# Mutating a nanobody against ribosomal protein bS6

Our target is the small ribosomal subunit protein bS6 from Acidobacteriota.

Target sequence: MRLYDIVALVTPDLNDEDAQKVASEYRKILSDGGAEIVKDETWGRRRLAFPILRKREAYYHYFQVSAEPAAIAETERRMKLSDQVLRHLAVRADLELKRAAKSAVRQREKAAKRPPRPPAPMAPTVPPPSAEASAPAEKGEPS

Starting nanobody, numbered sequentially rather than by an antibody scheme: EVQLVESGGGLVQAGGSLRLSCVASGITLKSNILAWYRQPPGNERDWVATIIVSIPEYADSVKGRFTVSRDNAKNTLYLQMNSLEPEDTATYYCWDNDREIWGQGTLVTVSS

Computed backbone of the complex, before any changes:
């Protein structure tokens, strides 16, 4: 069994309740495939952070599971066939945790010797081209 | 108040490499969705890469050359850019999708 992160992006055409039913369906598929659910989080309706099918929003649902690769592959196959899942993403989380643990050890060793951190730079007095309140069309969401 | 500050931009020759950093002030361990965008001179801001928890996604134009990663202990998002091309010239922006805030941008210029 290996640890996986899975994110499903569900069509914004559903209401909250129906979007949660979609997430529950995939939770059941994972569990029926022998997966152990470590995290199961609804992040709700949010702006897309990358372009999909001209949509600007999606419902995000996050699973972290301990599973055999076959259970992940079956879950992703079913998500690929769904009209309601805009995108599915899965990666082995145990490799990322191992990398993070090595980096944290390096940081603790460096922190024992490092000087105080400099203060963060101030925000510019001129609004940035993407995030200024007076130009919402420039907020950096591709259309 | 949370602010995002990009650094690591500069002038580089084609074929070279740069690593961009985006440092968040405050606690950002709760931000699940972070991204890089770029705005080429005279053009619209384009999506480059997104990391969702640990899952990276890339624009086709940068896939295989760029790597997005994060270090939660440092509150830092990274973009490793390899095999740079003149078409990669742009101001690069960090985006926190959870908080809906942009960084200030860092300029990358790739000369031929």
């Amino acid at each position: 069994m290996r640890l996986y992160d899975i994110v499903a992006l569900v069509t914004p055409d559903l209401n909250d309740e129906d979007a949660q039913k979609v997430a529950s369906e995939y939770r059941k598929i994972l569990s029926d495939g022998g997966a152990e659910i470590v995290k199961d989080e609804t992040w709700g309706r949010r702006r897309l952070a990358f372009p999909i099918l001209r949509k600007r929003e999606a419902y995000y649902h996050y699973f972290q599971v301990s599973a055999e690769p076959a259970a992940i592959a079956e879950t992703e196959r079913r998500m690929k066939l769904s009209d309601q899942v805009l995108r599915h993403l899965a990666v082995r989380a145990d490799l990322e945790l191992k990398r993070a643990a090595k980096s944290a050890v390096r940081q603790r060793e460096k922190a024992a010797k490092r000087p105080p951190r400099p203060p963060a730079p101030m925000a510019p007095t001129v609004p940035p081209p993407s995030a200024e309140a007076s130009a919402p069309a420039e907020k950096g969401e591709p259309s | 108040e949370v602010q995002l500050v990009e650094s690591g931009g500069g002038l580089v020759q084609a074929g070279g490499s740069l690593r961009l950093s985006c440092v968040a002030s405050g606690i950002t361990l709760k931000s699940n969705i972070l991204a890089w965008y770029r705005q080429p001179p005279g053009n619209e801001r384009d999506w480059v890469a997104t990391i969702i928890v640990s899952i990276p996604e890339y624009a086709d134009s940068v896939k295989g050359r760029f790597t997005v990663s994060r270090d939660n202990a440092k509150n830092t998002l990274y973009l490793q850019m390899n095999s740079l091309e003149p078409e990669d010239t742009a101001t690069y922006y960090c985006w926190d999708n959870d908080r809906e805030i942009w960084g200030q941008g860092t300029l990358v210029t790739v000369s031929s």

Every structure and outcome here comes from a computer prediction, not from an experiment.

## Trial 1: D98S

We begin in the nanobody's CDR3, where D98 forms a salt bridge with the target's R46, and the mutation turns it into serine. The D98S variant, modelled in complex with the target, is seemingly a far weaker binder.

It has no reliable pose, so we have no new contacts to inspect. Serine probably gives up the attraction to the arginine while offering too little surface to make up for it. The starting design remains the parent, the best so far, on which the next trial builds.

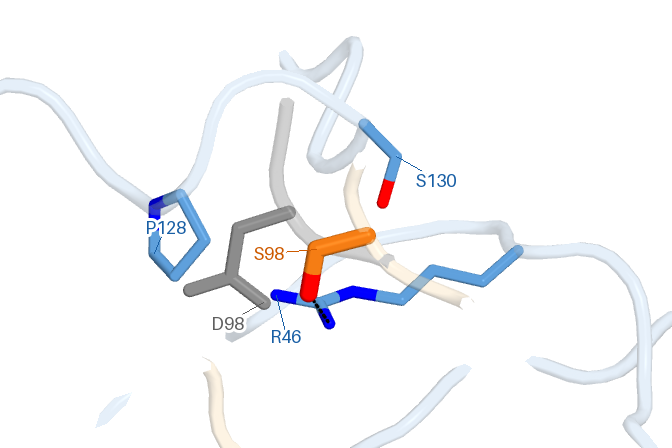
D98S is shown near the target's R46, P128 and S130, with the old side chain in gray, the new one in orange and target residues in blue. Throughout, dashed lines are the polar contacts of just the one model drawn; the description keeps to bonds found in a majority of the models.

## Trial 2: T50R

Now look at CDR2. The binder's T50 hydrogen-bonds to the backbone of the target's A49 and rests against F50, both in a loop. We try arginine here, and predicted binding drops sharply.

Again the model cannot place the binder with confidence. Threonine is compact and can hydrogen-bond at close quarters, whereas a long, charged arginine probably finds no room against this largely nonpolar loop. T50 stays.

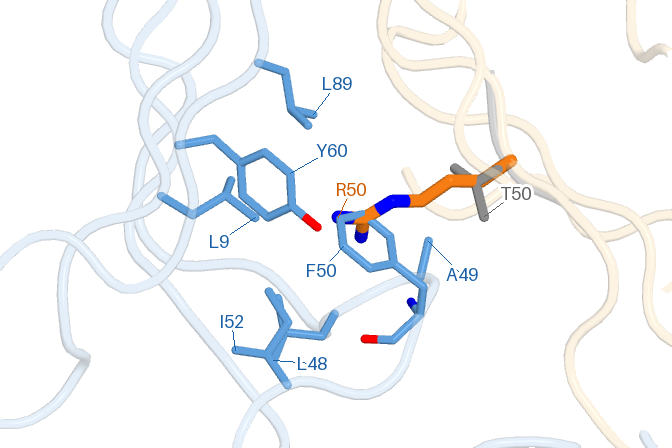
The T50R variant is laid onto the parent's pose, near the target's L48, A49, F50 and Y60.

## Trial 3: L29K/V53L

Here two mutations arrive together. L29, in CDR1, has no lasting contact with the target, while V53, in CDR2, lies against the target's W43 and Y62. Owing to L29K/V53L, the predicted complex strengthens.

K29 makes no consistent contact either. L53 keeps both aromatic partners and also reaches the target's D5, and as the pose adjusts, the binder's I52 picks up the target's L89. Leucine's extra carbon may fill this spot on the sheet more fully, but we cannot divide the credit between the two mutations. Both go into the new parent.

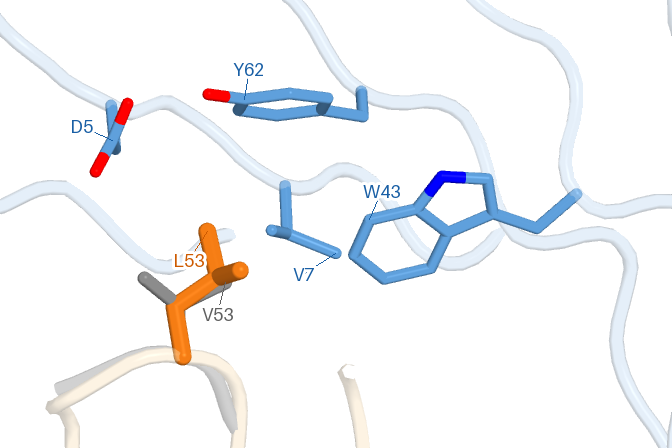
V53L is shown with the target's D5, V7, W43 and Y62, with the old binder laid onto the new pose.

## Trial 4: E57L

Further along CDR2, the parent's E57 touches the target's F50 and forms a salt bridge with its R87. Leucine takes its place. In the modelled complex, the E57L variant appears to be a stronger binder.

The pose moves, the salt bridge is gone, and L57 sits against the target's F50 and L89. Notice that both are hydrophobic. An exposed salt bridge competes with water and often contributes little, so covering these two side chains with a nonpolar one is plausibly the better trade. E57L is carried forward.

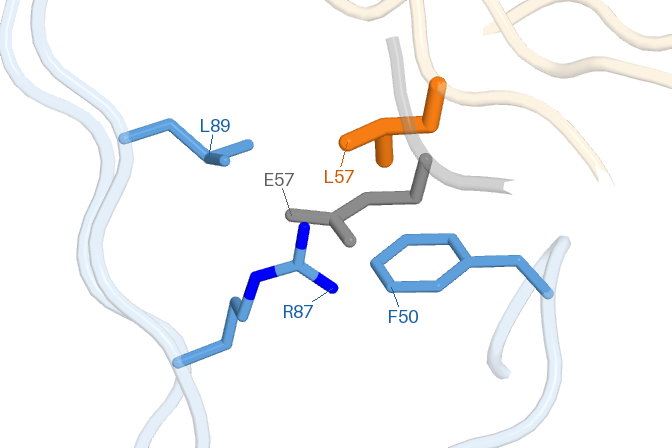
E57L is shown beside the target's F50, R87 and L89.

## Trial 5: I55F

The binder's I55, also in CDR2, rests on L89 and V91, which lie along one strand of the target. With phenylalanine in its place, binding falls, according to the model.

F55 meets the same two residues in a shifted pose, so the contacts alone do not explain the loss. Perhaps a branched aliphatic side chain nests between leucine and valine more snugly than a flat ring can. The parent keeps I55.

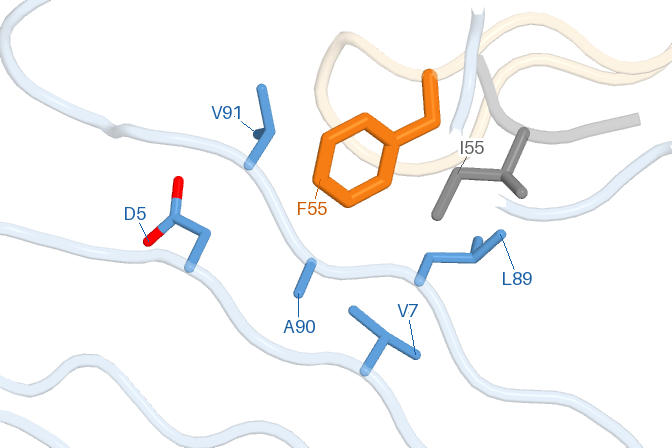
I55F is shown near the target's D5, V7, L89 and V91.

## Trial 6: N32H

We move to CDR1, where N32 leans on the target's W43, and the mutation makes it histidine. With N32H, the predicted complex stays about as strong as before.

The pose shifts, and H32 both touches W43 and forms a hydrogen bond to it. Why does that bring no clear gain? A new hydrogen bond often just replaces one made with water, and histidine may simply be a comparable polar neighbour for the tryptophan. The mutation is not kept.

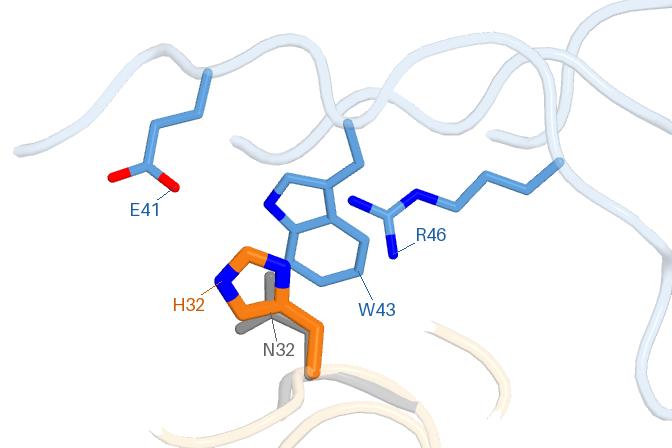
N32H is shown near the target's E41, W43 and R46, with the old binder laid onto the new pose.

## Trial 7: I55K

Back in CDR2, I55 still covers the target's L89 and V91, and this time it becomes lysine. Modelled with the target, the I55K variant looks like a weaker binder.

K55 reaches the same pair, but the pose moves and the binder's I52 loses touch with the target's W43. Lysine's carbon chain can lie on a nonpolar patch, yet it is flexible and ends in a charge that neither partner can balance. Together with the phenylalanine result, this suggests that the site cares about shape as well as hydrophobicity. I55 stays.

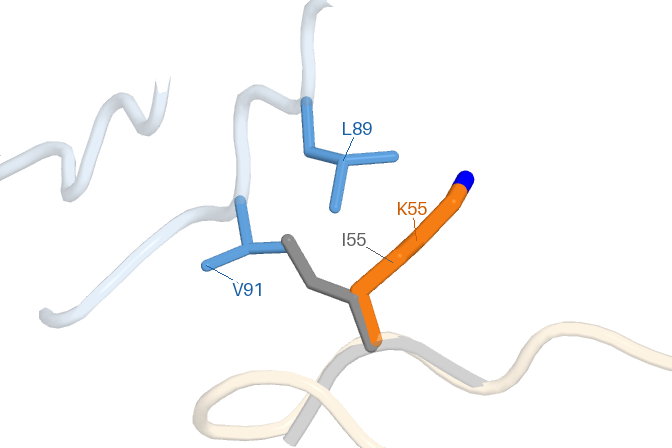
I55K is shown against the target's L89 and V91, with the old binder laid onto the new pose.

## Trial 8: L57V

The parent's L57 lies against the target's F50 and L89. We try valine, one carbon shorter, and predicted binding holds about steady.

V57 retains both partners as the pose adjusts. That fits our reading of E57L: the patch seems to suit a branched nonpolar side chain and allows some latitude in its length. With no clear gain, we continue with L57.

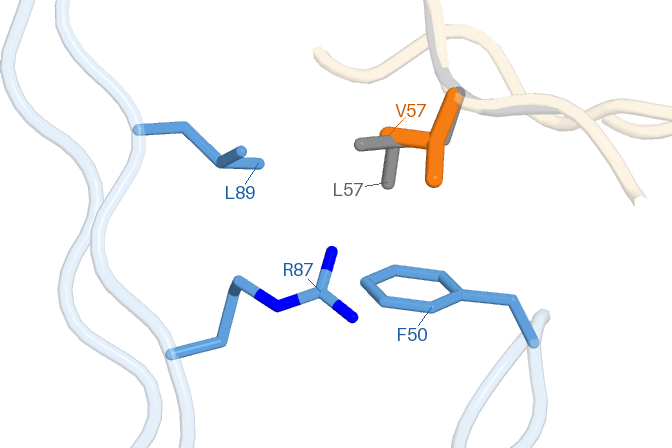
L57V is shown near the target's F50, R87 and L89, with the old binder laid onto the new pose.

## Trial 9: N32F

We return to the binder's N32, which touches the target's W43, and now the replacement is phenylalanine. Owing to N32F, the modelled complex weakens.

F32 still contacts W43, and in the shifted pose the binder's D98 even regains its salt bridge with the target's R46. So the contacts offer no obvious cause. Since histidine is tolerated, this position may prefer a polar side chain, or have too little room for the larger ring. The parent is unchanged.

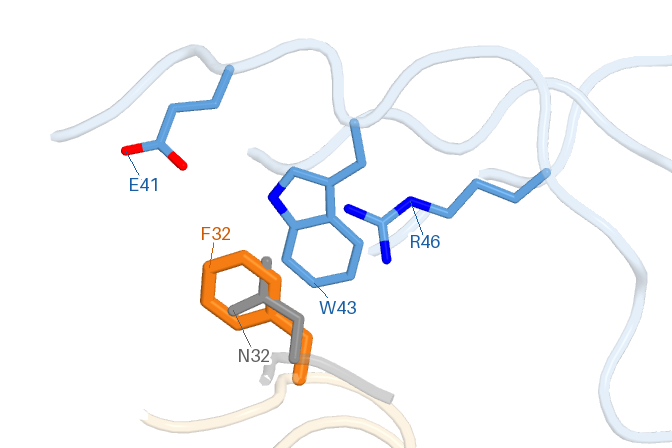
N32F is shown near the target's E41, W43 and R46.

## Trial 10: N32P/L57M

This trial alters two loops. In CDR1, N32 sits against the target's W43, and in CDR2, L57 sits against its F50 and L89. The N32P/L57M variant is predicted to be a weaker binder.

Both new residues keep those partners, but the binder adopts a different pose. Proline restricts the backbone and could reshape CDR1, while methionine is more flexible than leucine and may cost more to hold in place. Either could be responsible, and neither is kept.

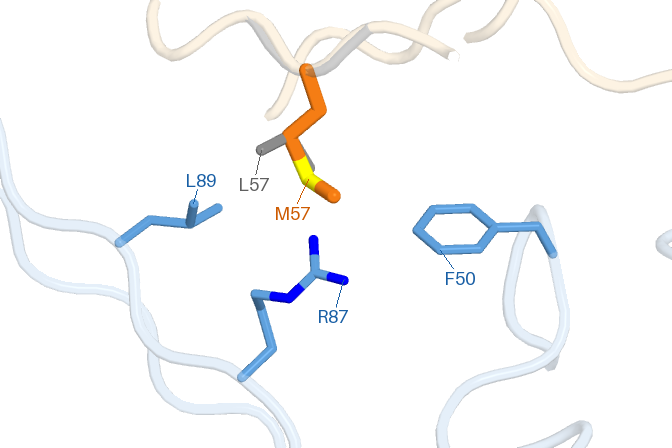
L57M is shown near the target's F50, R87 and L89, with the old binder laid onto the new pose.

## Trial 11: L53F

In CDR2, the binder's L53 contacts the target's D5, W43 and Y62. We try phenylalanine, and the model has binding going down.

F53 touches the same residues from a shifted pose, which leaves the cause uncertain. You might expect a ring to do well beside tryptophan and tyrosine, but favourable aromatic packing needs the right spacing and angle. Leucine may already fill the available space, and it stays.

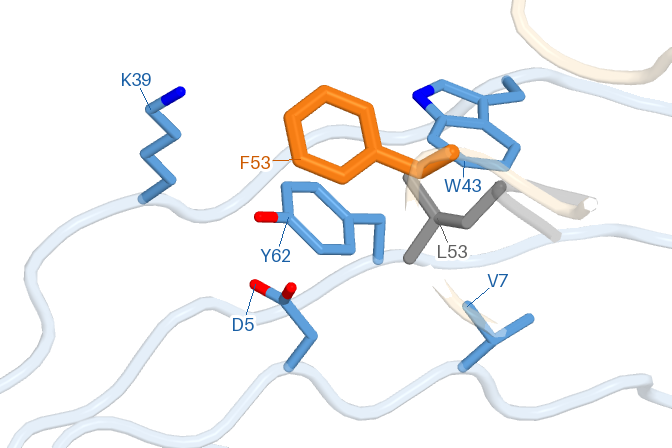
L53F is shown among the target's D5, V7, W43 and Y62.

## Trial 12: D98F

In the current parent, D98 of CDR3 only grazes the target's R46. The mutation replaces it with phenylalanine. With D98F, the computed complex grows stronger.

F98 lies against the target's W43 and R46, and its backbone hydrogen-bonds to R46. As the pose shifts, the binder's N97 also gains a hydrogen bond to R46, while its T50 loses contact with the target's F50.

Compare this with serine, tried in the starting design. Both remove the negative charge, but phenylalanine supplies a broad face that can pack against tryptophan and arginine, which probably outweighs a loosely engaged aspartate. D98F joins the parent.

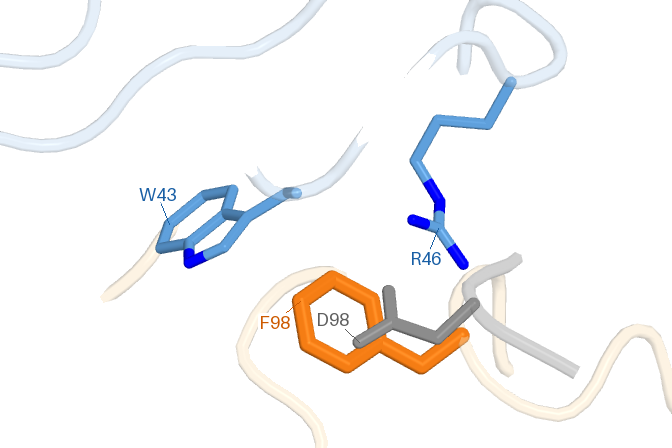
D98F is shown beside the target's W43 and R46.

## Trial 13: I52V/S54A

Both of these mutations are in CDR2. The binder's I52 contacts the target's V7, W43 and F50, while S54 just brushes its V91. In the model, the I52V/S54A variant comes out as a much weaker binder.

No dependable pose emerges. Valine may be too short to span the sheet and loop as isoleucine does, and alanine lacks a hydroxyl that could help shape the CDR2 turn. We cannot separate these effects, and both mutations are dropped.

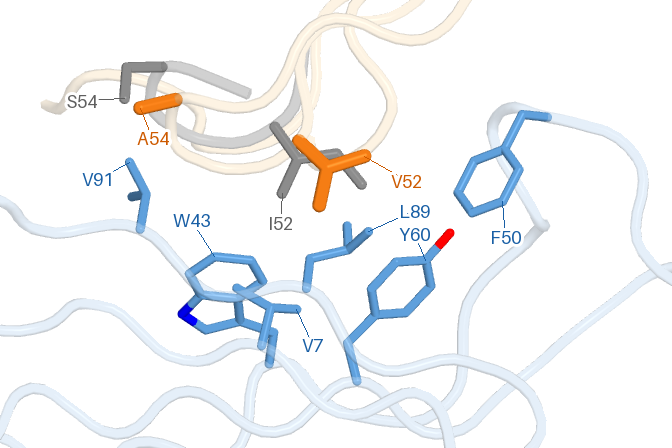
The I52V/S54A variant is laid onto the parent's pose, near the target's V7, W43, F50 and V91.

## Trial 14: I33L

The binder's I33, in CDR1, packs against the target's W43 and Y60. We try its isomer, leucine, and predicted binding falls steeply.

In the shifted pose, L33 keeps Y60 and reaches the target's A49, but loses W43. The two side chains have the same atoms, so shape is the likely explanation. Isoleucine branches right next to the backbone, which may be what lets it meet both aromatic residues. I33 stays.

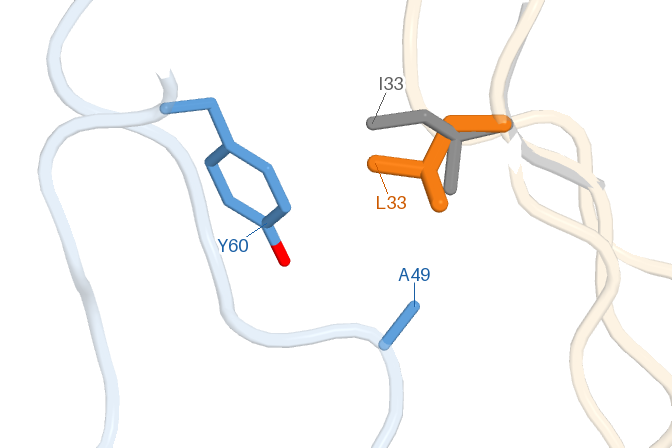
I33L is shown near the target's A49 and Y60, with the old binder laid onto the new pose.

## Trial 15: N32A/I55P

Here the mutations fall on N32 in CDR1, which touches the target's W43, and I55 in CDR2, which covers its L89 and V91. Owing to N32A/I55P, the predicted complex weakens greatly.

The model finds no convincing placement. Alanine offers the tryptophan little surface, and proline both shortens the reach of position 55 and constrains its loop. The other substitutions at 55 make proline a reasonable suspect, but this pair does not isolate it. We keep the parent.

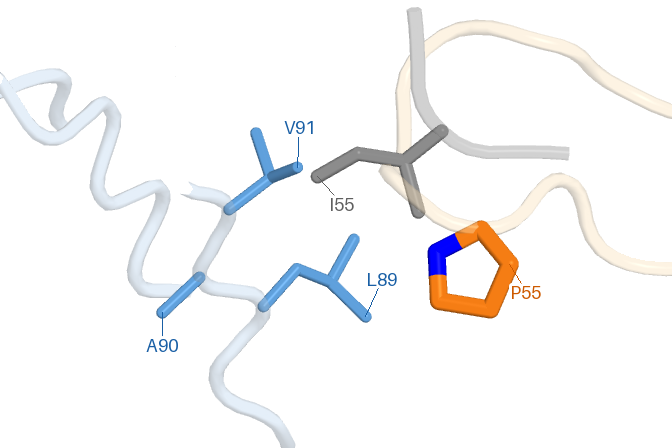
I55P is shown near the target's L89, A90 and V91, with the variant laid onto the parent's pose.

## Trial 16: N32H

Histidine comes up again at N32, now in a parent carrying F98, and the asparagine still rests on the target's W43. Modelled in this setting, the N32H variant seems much the same as a binder.

The pose shifts and H32 touches W43, this time without the hydrogen bond. A similar outcome with and without that bond suggests that it contributes little. N32 remains.

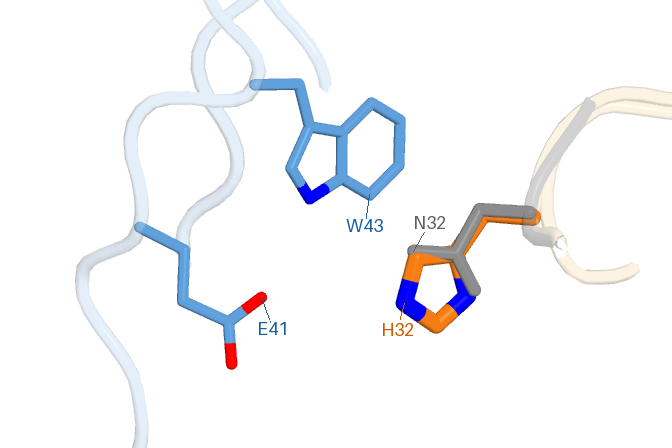
N32H is shown near the target's E41 and W43, with the old binder laid onto the new pose.

## Trial 17: I52Y

In CDR2, the binder's I52 sits among the target's V7, W43 and F50. We try tyrosine, and binding drops heavily in the prediction.

The variant has no trustworthy pose. A large, rigid ring tipped with a hydroxyl probably cannot fit into this enclosed nonpolar space without pushing the partners apart. The parent keeps I52.

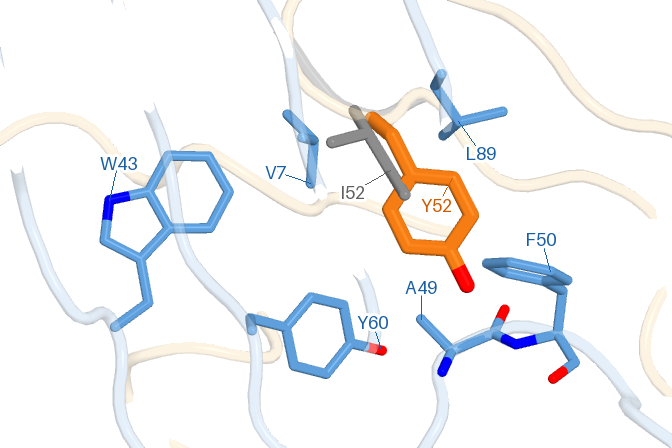
The I52Y variant is laid onto the parent's pose, near the target's V7, W43, F50 and Y60.

## The resulting design: L29K/V53L/E57L/D98F

The best design overall is the one from trial 12. It is predicted to bind far better than the starting nanobody, and its interface is modelled with confidence.

Final sequence: EVQLVESGGGLVQAGGSLRLSCVASGITKKSNILAWYRQPPGNERDWVATIILSIPLYADSVKGRFTVSRDNAKNTLYLQMNSLEPEDTATYYCWDNFREIWGQGTLVTVSS

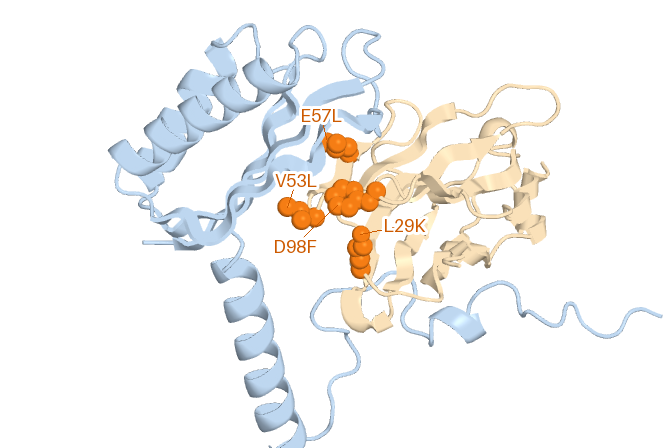
The whole final complex is shown with the target in pale blue, the binder in pale orange and the side chains that differ from the start as orange spheres.

## What this target wants from a binder

The predictions favor closely fitted nonpolar side chains on the target's sheet. Its W43 is the hub, touched by the binder's N32, I33, I52, L53 and F98. Isoleucine is preferred at 33 and 52, and leucine does better than phenylalanine at 53. Over the target's L89, the model favors isoleucine at 55 and either leucine or valine at 57. At 98, it prefers an aromatic face against the target's W43 and R46 to the original acid.

Polar contacts sit alongside this packing. The binder's T50 and framework W47 hydrogen-bond to the backbone of the target's A49, and N97 to the target's R46 and the backbone of R47, although of these binder residues only T50 was varied. Position 32 accepts asparagine or histidine, both polar and of moderate size.

What the predictions disfavor is a long, charged side chain at 50 or 55, a bulky ring at 32, 52, 53 or 55, serine at 98, and even leucine at 33. The prolines and the trimming of I52 and S54 also call for caution, though they appear only in double mutants. Above all, the model favors a side chain whose shape suits its particular site, and extra size or an extra hydrogen bond is no guarantee of that.